# Mutating a minibinder against phosphopantetheine adenylyltransferase

A tryptophan, with its broad aromatic ring, marked the binding site on phosphopantetheine adenylyltransferase from Treponema pallidum. It sat on a helix of mixed nonpolar and acidic residues, near loops carrying lysine and arginine. The binder was a helical protein of 63 residues.

Target sequence: MKAIFAGSFDPPTFGHLDLVLRARSLFAEVHVLVAVNVQKRYLLSECERVDLMRQVLGDRPGVYVFPWRSLVVTYARDVGARVLVRGVRNATDFCQEFDLAWVHRALDAGLETVFLAAKPCYAALRSSMVREVASFGGDVSTFVPRVVARLLQEKFTQA

Starting binder: MTEEEKKFLAKNIRRLGRSNLKDNPELADMVKLYLRELIENFDDEDIKETAREALEIVEEQSN

The predicted pose of the binder on its target:
């Protein structure tokens, strides 16, 4: 069975990596979709986010990373994926994700949402927090893989 | 979709629009994309109008 894990990954974090690997242990394929929204400003370019996710996940059988500009449900139809995996950090996330799951089903009744509880050590981990810490010159090495931390350092030290 | 399912969907859309998405910007991005899809392509005008109202609120949070 094929599953999709979608996000901005701006930047990728250990929280994202944990969820992808846990999803891969449950599903034969995990398609990691790097969301591209032309109306959103990202710290990292589309190419940087895709490349970082590929580097972080490495050469793992059954894990695929692609940019995607449209709805996740459209990608799911194209590749025959039946499952959307969402990480939830707390009860507030779950309530919001619950409502979004029904919007997904209204658009494609064949796509089921599966929720994975974030590990407690990642419950407060957000890409926005990582960007903020990095922007102040803070050490993000406990939140992101080394390749990600290095790129963030470069982003905020370049003129 | 049955009329009961549409009423449930409308409640979900309104609740999403009223929720505080500031702490989950990745979810906010997804919510906006799906609301835009509903507005564009869903075959029920009450659901489309509900989605327009929700999208306006969510976009104001993001700006």
């Amino acid at each position: 069975m094929k599953a999709i894990f979608a996000g901005s990954f701006d930047p990728p974090t250990f929280g994202h990596l944990d969820l992808v690997l846990r999803a891969r242990s449950l599903f034969a394929e995990v398609h990691v979709l790097v969301a591209v929204n032309v109306q959103k400003r990202y710290l990292l370019s589309e190419c940087e986010r895709v490349d970082l996710m590929r580097q972080v996940l490495g050469d793992r059988p059954g894990v695929y990373v692609f940019p995607w500009r449209s709805l996740v449900v459209t990608y799911a139809r194209d590749v025959g994926a039946r499952v959307l995996v969402r990480g939830v950090r707390n009860a507030t996330d779950f309530c919001q994700e619950f409502d979004l799951a029904w919007v997904h089903r209204a658009l494609d009744a064949g796509l089921e949402t599966v929720f994975l509880a974030a590990k407690p050590c990642y419950a407060a981990l957000r890409s926005s927090m990582v960007r903020e810490v990095a922007s102040f010159g803070g050490d993000v090495s406990t939140f992101v893989p080394r390749v990600v931390a290095r790129l963030l350092q470069e982003k905020f030290t370049q003129a | 979709m049955t009329e009961e399912e549409k009423k449930f969907l409308a409640k979900n859309i309104r609740r999403l629009g009223r929720s505080n998405l500031k702490d989950n910007p990745e979810l906010a991005d997804m919510v906006k994309l799906y609301l835009r899809e509903l507005i564009e392509n869903f075959d029920d005008e009450d659901i489309k109008e509900t989605a327009r109202e929700a999208l306006e609120i969510v976009e104001e949070q993001s700006n």

All structures and binding effects here were predicted by computer, and none was measured. Each mutant was compared with the parent sequence, meaning the best design up to that point. Mutated residues always belonged to the binder.

## L21I, D29L and E37P

L21, in a loop, rested against target Q96. On helix 2, D29 formed a salt bridge with target K40, and E37 lay against target L71 and L107. The mutant was predicted to bind more weakly and was dropped. No reliable pose emerged. The lost charge pair or proline's tendency to break helices could have been responsible.

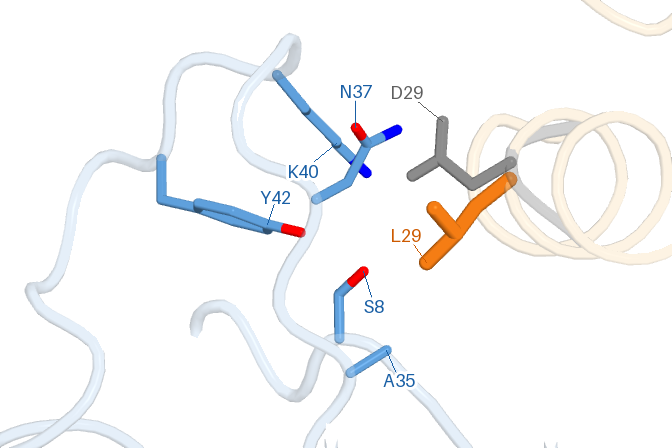
D29L near target N37 and K40, with the old side chain gray, the new one orange and target residues blue. Throughout, dashed lines are the polar contacts of just the one model drawn; the text goes by what most predictions agree on, which may be fewer bonds.

## E26D

E26, on helix 2, only grazed target F9, H16 and S127. Shortening it left predicted binding about the same, so the parent sequence stayed. D26 hydrogen-bonded to target S8, and binder L9 reached target W102, but these additions brought no clear benefit.

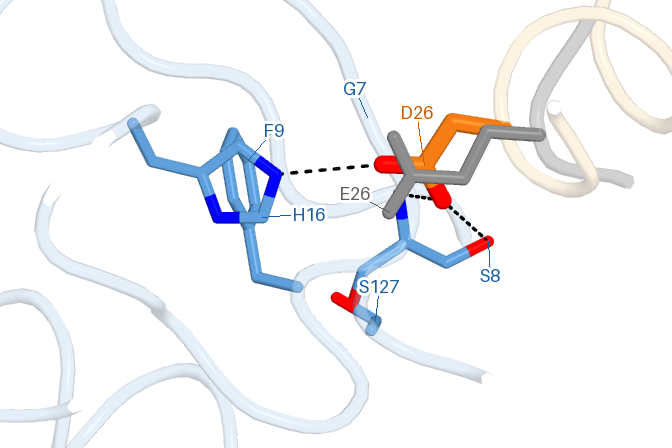
E26D beside target S8, F9, H16 and S127.

## N24A and L38I

Loop residue N24 hydrogen-bonded to target D93, while L38 on helix 2 touched target V103 and L107. The pair came out behind in the prediction and was discarded. Its placement was uncertain, though alanine cannot make a side-chain hydrogen bond, and beta-branched isoleucine may have fitted less well than leucine.

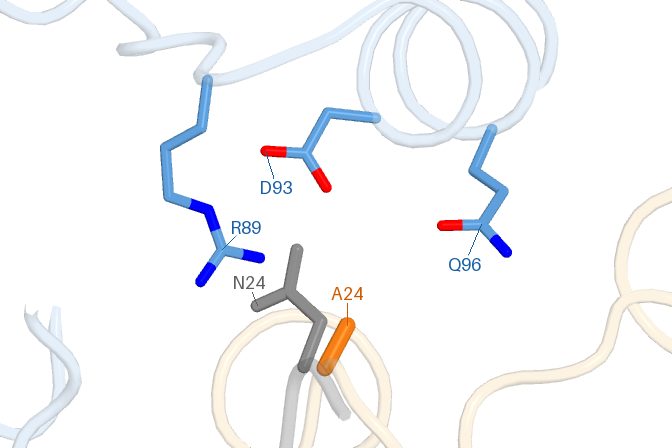
N24A near target R89, D93 and Q96.

## F8Y, R36A and E37P

F8 on helix 1 leaned on target W102. On helix 2, R36 hydrogen-bonded to target Q39, and E37 met target L71 and L107. Together the mutations were expected to hurt, and none was kept. Without a dependable pose the cause remained open, although a proline within a helix was again a suspect.

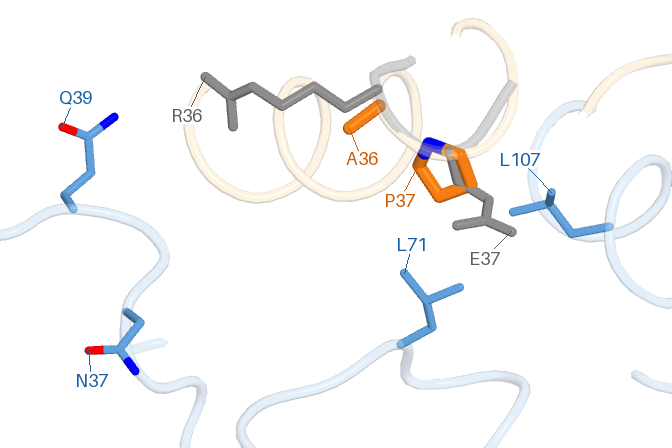
E37P and R36A with target N37, Q39, L71 and L107.

## L9N and E37K

L9 on helix 1 covered target V103 and A106, and E37 contacted target L71 and L107. This combination was predicted to destabilize the complex and was set aside. It could not be placed with confidence. Either a polar amide facing nonpolar residues or the charge reversal might have been costly.

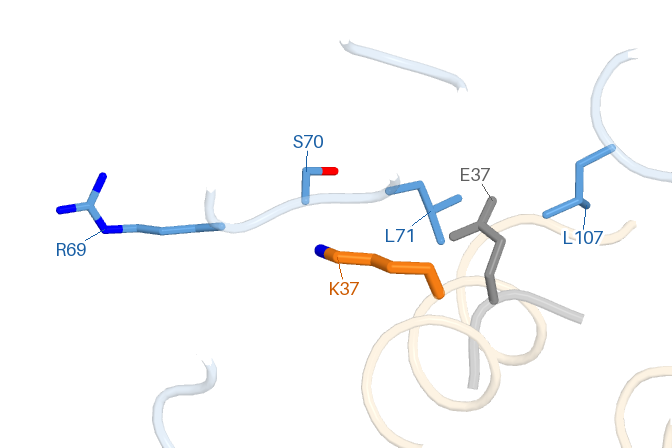
E37K near target R69, S70, L71 and L107.

## I13K, R15E and Y34Q

On helix 1, I13 brushed target V103, and R15 formed a salt bridge with target D99. Y34 on helix 2 nestled among target L71, V73, L100, V103, H104 and L107 and hydrogen-bonded to the backbone of target V72. The mutant was predicted to bind far more weakly and was rejected. No trustworthy pose was available, but it plausibly suffered from setting two acids together while removing a large ring.

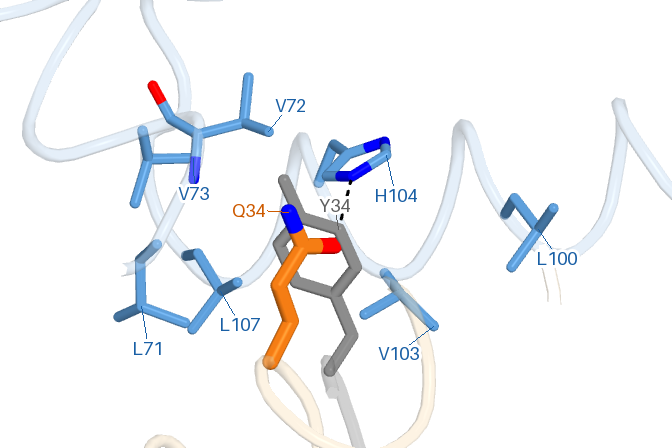
Y34Q among target L71, V72, V73, L100, V103, H104 and L107.

## L27M and R36F

On helix 2, L27 touched target Q96 and E97, and R36 hydrogen-bonded to target Q39. The prediction came out roughly level, leaving the parent sequence in place. M27 additionally reached target L100, whereas F36 found no lasting partner and binder D23 lost a backbone hydrogen bond to target R89. Gains and losses may have cancelled.

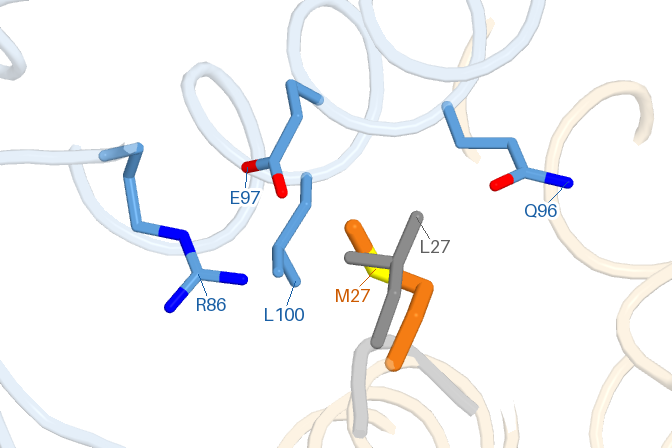
L27M with target R86, Q96, E97 and L100.

## M30E

M30 on helix 2 lay against target R86. The mutant was predicted to bind more tightly and became the parent sequence. E30 formed a salt bridge with that arginine and touched target L100. Pairing the charge probably outweighed the loss of binder D23's backbone hydrogen bond to target R89.

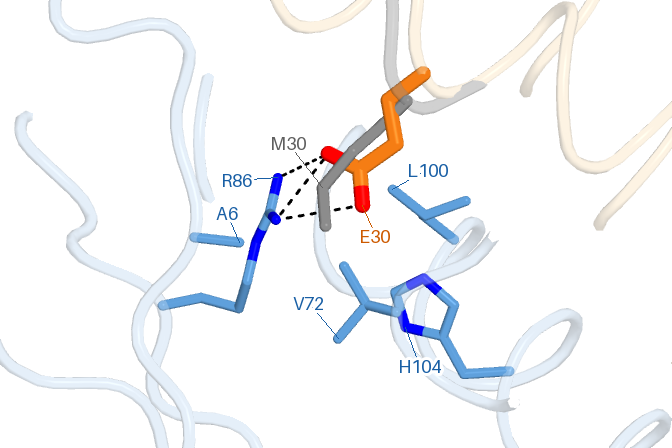
M30E near target R86, L100 and H104.

## N12S

In the new parent sequence, N12 on helix 1 pressed against target D99 and W102. Serine was expected to help greatly and was carried forward. S12 touched and hydrogen-bonded to target D99, without contacting the tryptophan. Asparagine had also made that bond in the starting design, so serine's smaller size was the likelier advantage.

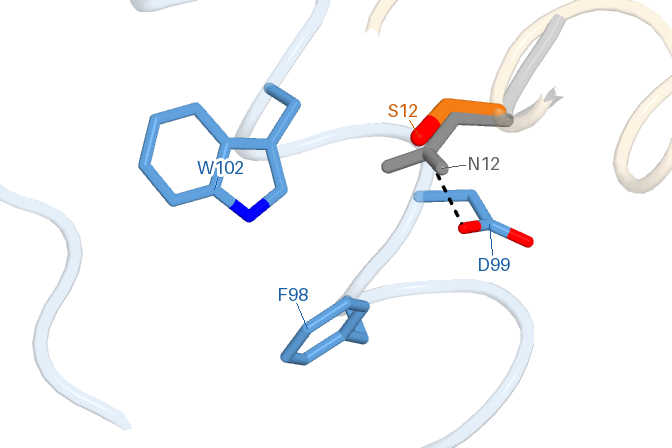
N12S beside target F98, D99 and W102.

## Y34T

Y34 still contacted target L71, V73, L100, V103, H104 and L107, with hydrogen bonds to the backbone of target V72 and V73. Threonine came out behind in the prediction, so tyrosine stayed. T34 retained only target L100 and V103. A new hydrogen bond from binder E30 to target H104 apparently did not compensate for threonine's poorer fit in this setting.

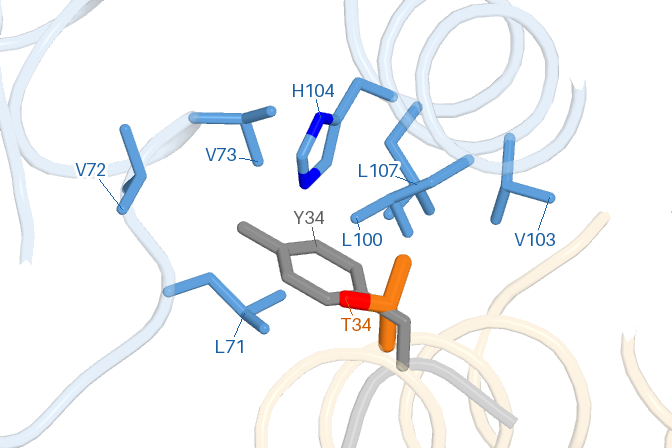
Y34T among target L71, V72, V73, L100, V103, H104 and L107.

## L9G, L16R and N24H

On helix 1, L9 met target V103 and A106, and L16 met target Q96, D99 and L100. Loop residue N24 now hydrogen-bonded to target R126. These mutations were predicted to destabilize the complex severely and were abandoned. The bound arrangement was unresolved. Removing two leucines may have stripped helix 1 of nonpolar contact, with glycine also loosening the helix.

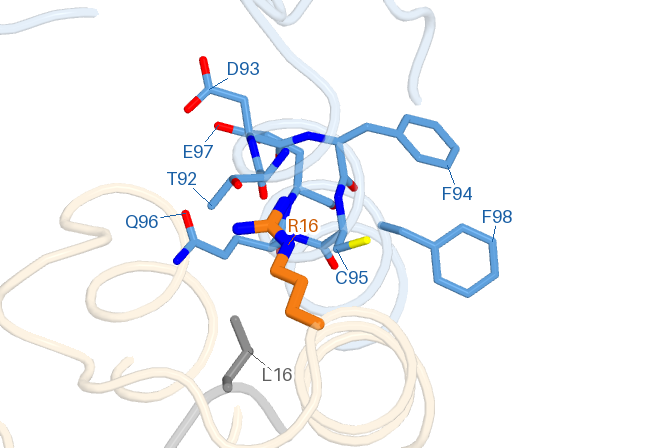
L16R, overlaid on the pose of the parent sequence, near target D93, Q96 and E97.

## F8Q, L27F and D46E

F8 touched target F98 and W102, L27 touched target Q96, and D46 on helix 3 had no persistent target contact. The mutant came out ahead in the prediction, and all three mutations were kept. F27 spanned target Q96, E97 and L100. Binder Q8 and E5 both met target W102, while binder E46 remained unengaged. Binder L16 lost target Q96 and L100, and binder N20 lost its backbone bond to target Q96. The new ring may have taken over that surface, but its contribution was not isolated.

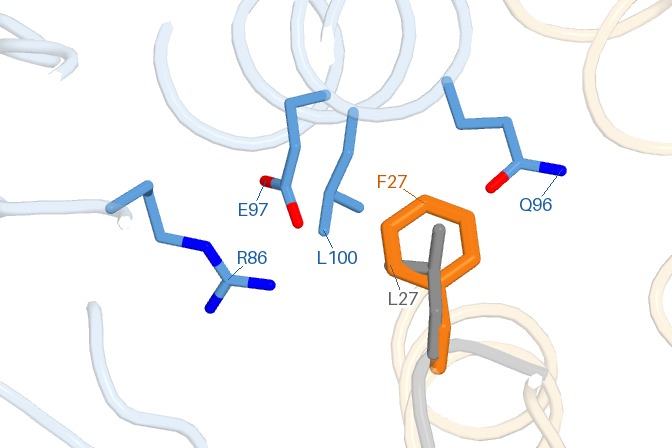
L27F with target R86, Q96, E97 and L100.

## S12N

S12 touched and hydrogen-bonded to target D99. Restoring asparagine was expected to hurt, so serine remained. N12 kept the bond and added target W102, which binder E5 and Q8 no longer touched. Binder E26 lost a hydrogen bond to target S8, although binder L16 and N20 regained contacts. The larger residue may have nudged helix 1 into a less favorable position.

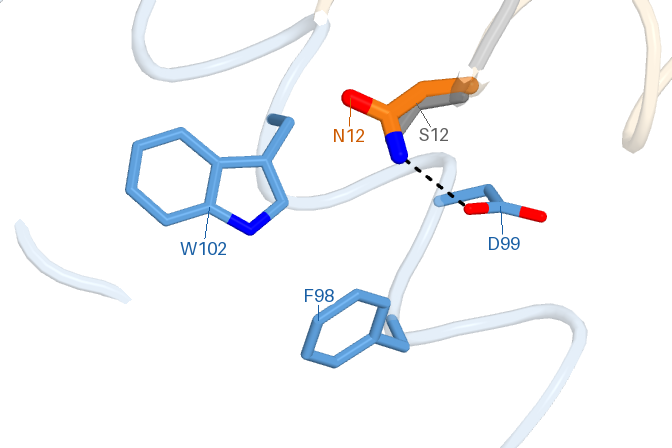
S12N beside target F98, D99 and W102.

## L33M and Y34N

L33 on helix 2 rested on target L71. Y34 contacted target L71, V73, V103, H104 and L107 and bonded to the backbone of target V72 and V73. The pair was predicted to stabilize the complex and entered the parent sequence. M33 reached target S70 and L71, N34 touched target L100 and L107, and binder L9 gained target W102.

These contacts did not readily explain a gain after losing so much of tyrosine's network. Threonine had been tested with different neighbors, and asparagine was never tested alone, so neither new residue could take the credit.

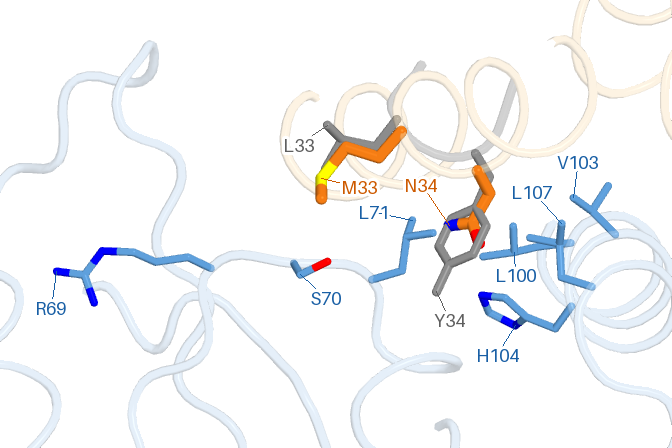
Y34N and L33M near target S70, L71, L100 and L107.

## S12N alongside M33 and N34

S12 still lay against target D99 and hydrogen-bonded to it. With asparagine, the design was predicted to bind more weakly, and serine was retained. N12 again kept the bond and touched target W102 as binder E5 and Q8 lost that ring. Binder L9 also lost target V103, while binder L16 and N20 recovered contacts. The recurring pattern suggested that this position had little room to spare.

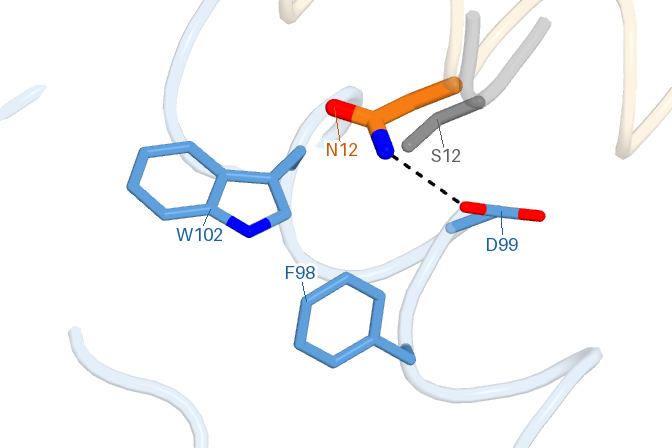
S12N with target F98, D99 and W102.

## E37L

E37 lay against target L71 and L107. Leucine came out behind in the prediction and was not adopted. L37 touched the same two residues, so local contacts did not explain the result. Elsewhere, binder E26 exchanged target S8 for a salt bridge with target R131, binder E30 lost target L100, and binder N24 and D29 gained contacts.

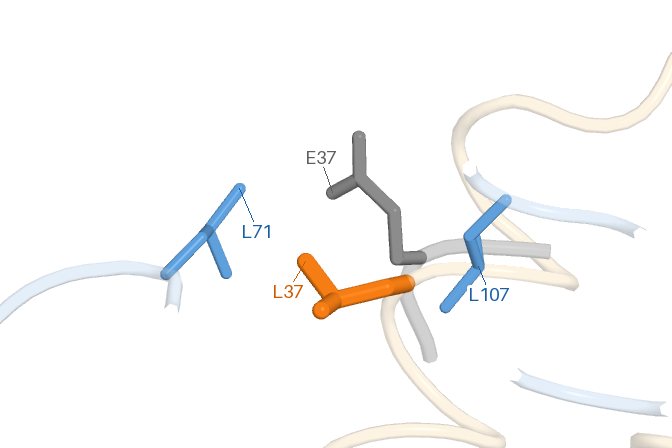
E37L beside target L71 and L107.

## The final design and what the predictions favored

The best design carried F8Q, N12S, L27F, M30E, L33M, Y34N and D46E. It was predicted to bind far more tightly than the starting binder, with a confidently modelled interface.

Final binder: MTEEEKKQLAKSIRRLGRSNLKDNPEFADEVKMNLRELIENFDDEEIKETAREALEIVEEQSN

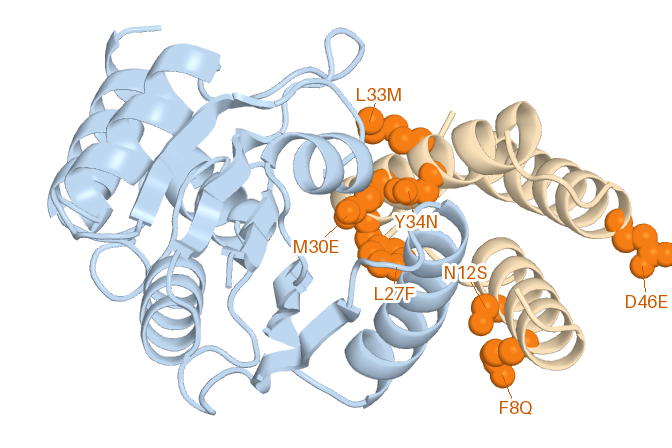
The final complex, with the target pale blue, the binder pale orange and side chains that differ from the start as orange spheres.

The predictions favored two binder helices laid against the target's helix from Q96 to L107. The clearest preferences, each isolated by a single mutation, were a small serine at binder position 12, facing target D99, and a glutamate at position 30, facing target R86. Binder R15 and D29 supplied further salt bridges to target D99 and K40, respectively.

Nonpolar contact came from binder L9 on target W102, V103 and A106, binder F27 on target L100, binder M33 on target L71, and binder L38 on target V103 and L107. Support for these choices came only from combined mutations. Position 34 accepted tyrosine, or asparagine alongside M33, and position 26 accepted either acid.

The predictions argued against asparagine at 12, threonine at 34 and leucine at 37, where glutamate did better despite its nonpolar neighbors. Less directly, they discouraged proline in helix 2, charge reversal at 15 or 37, and replacing the leucines at 9 and 16 with polar residues or glycine.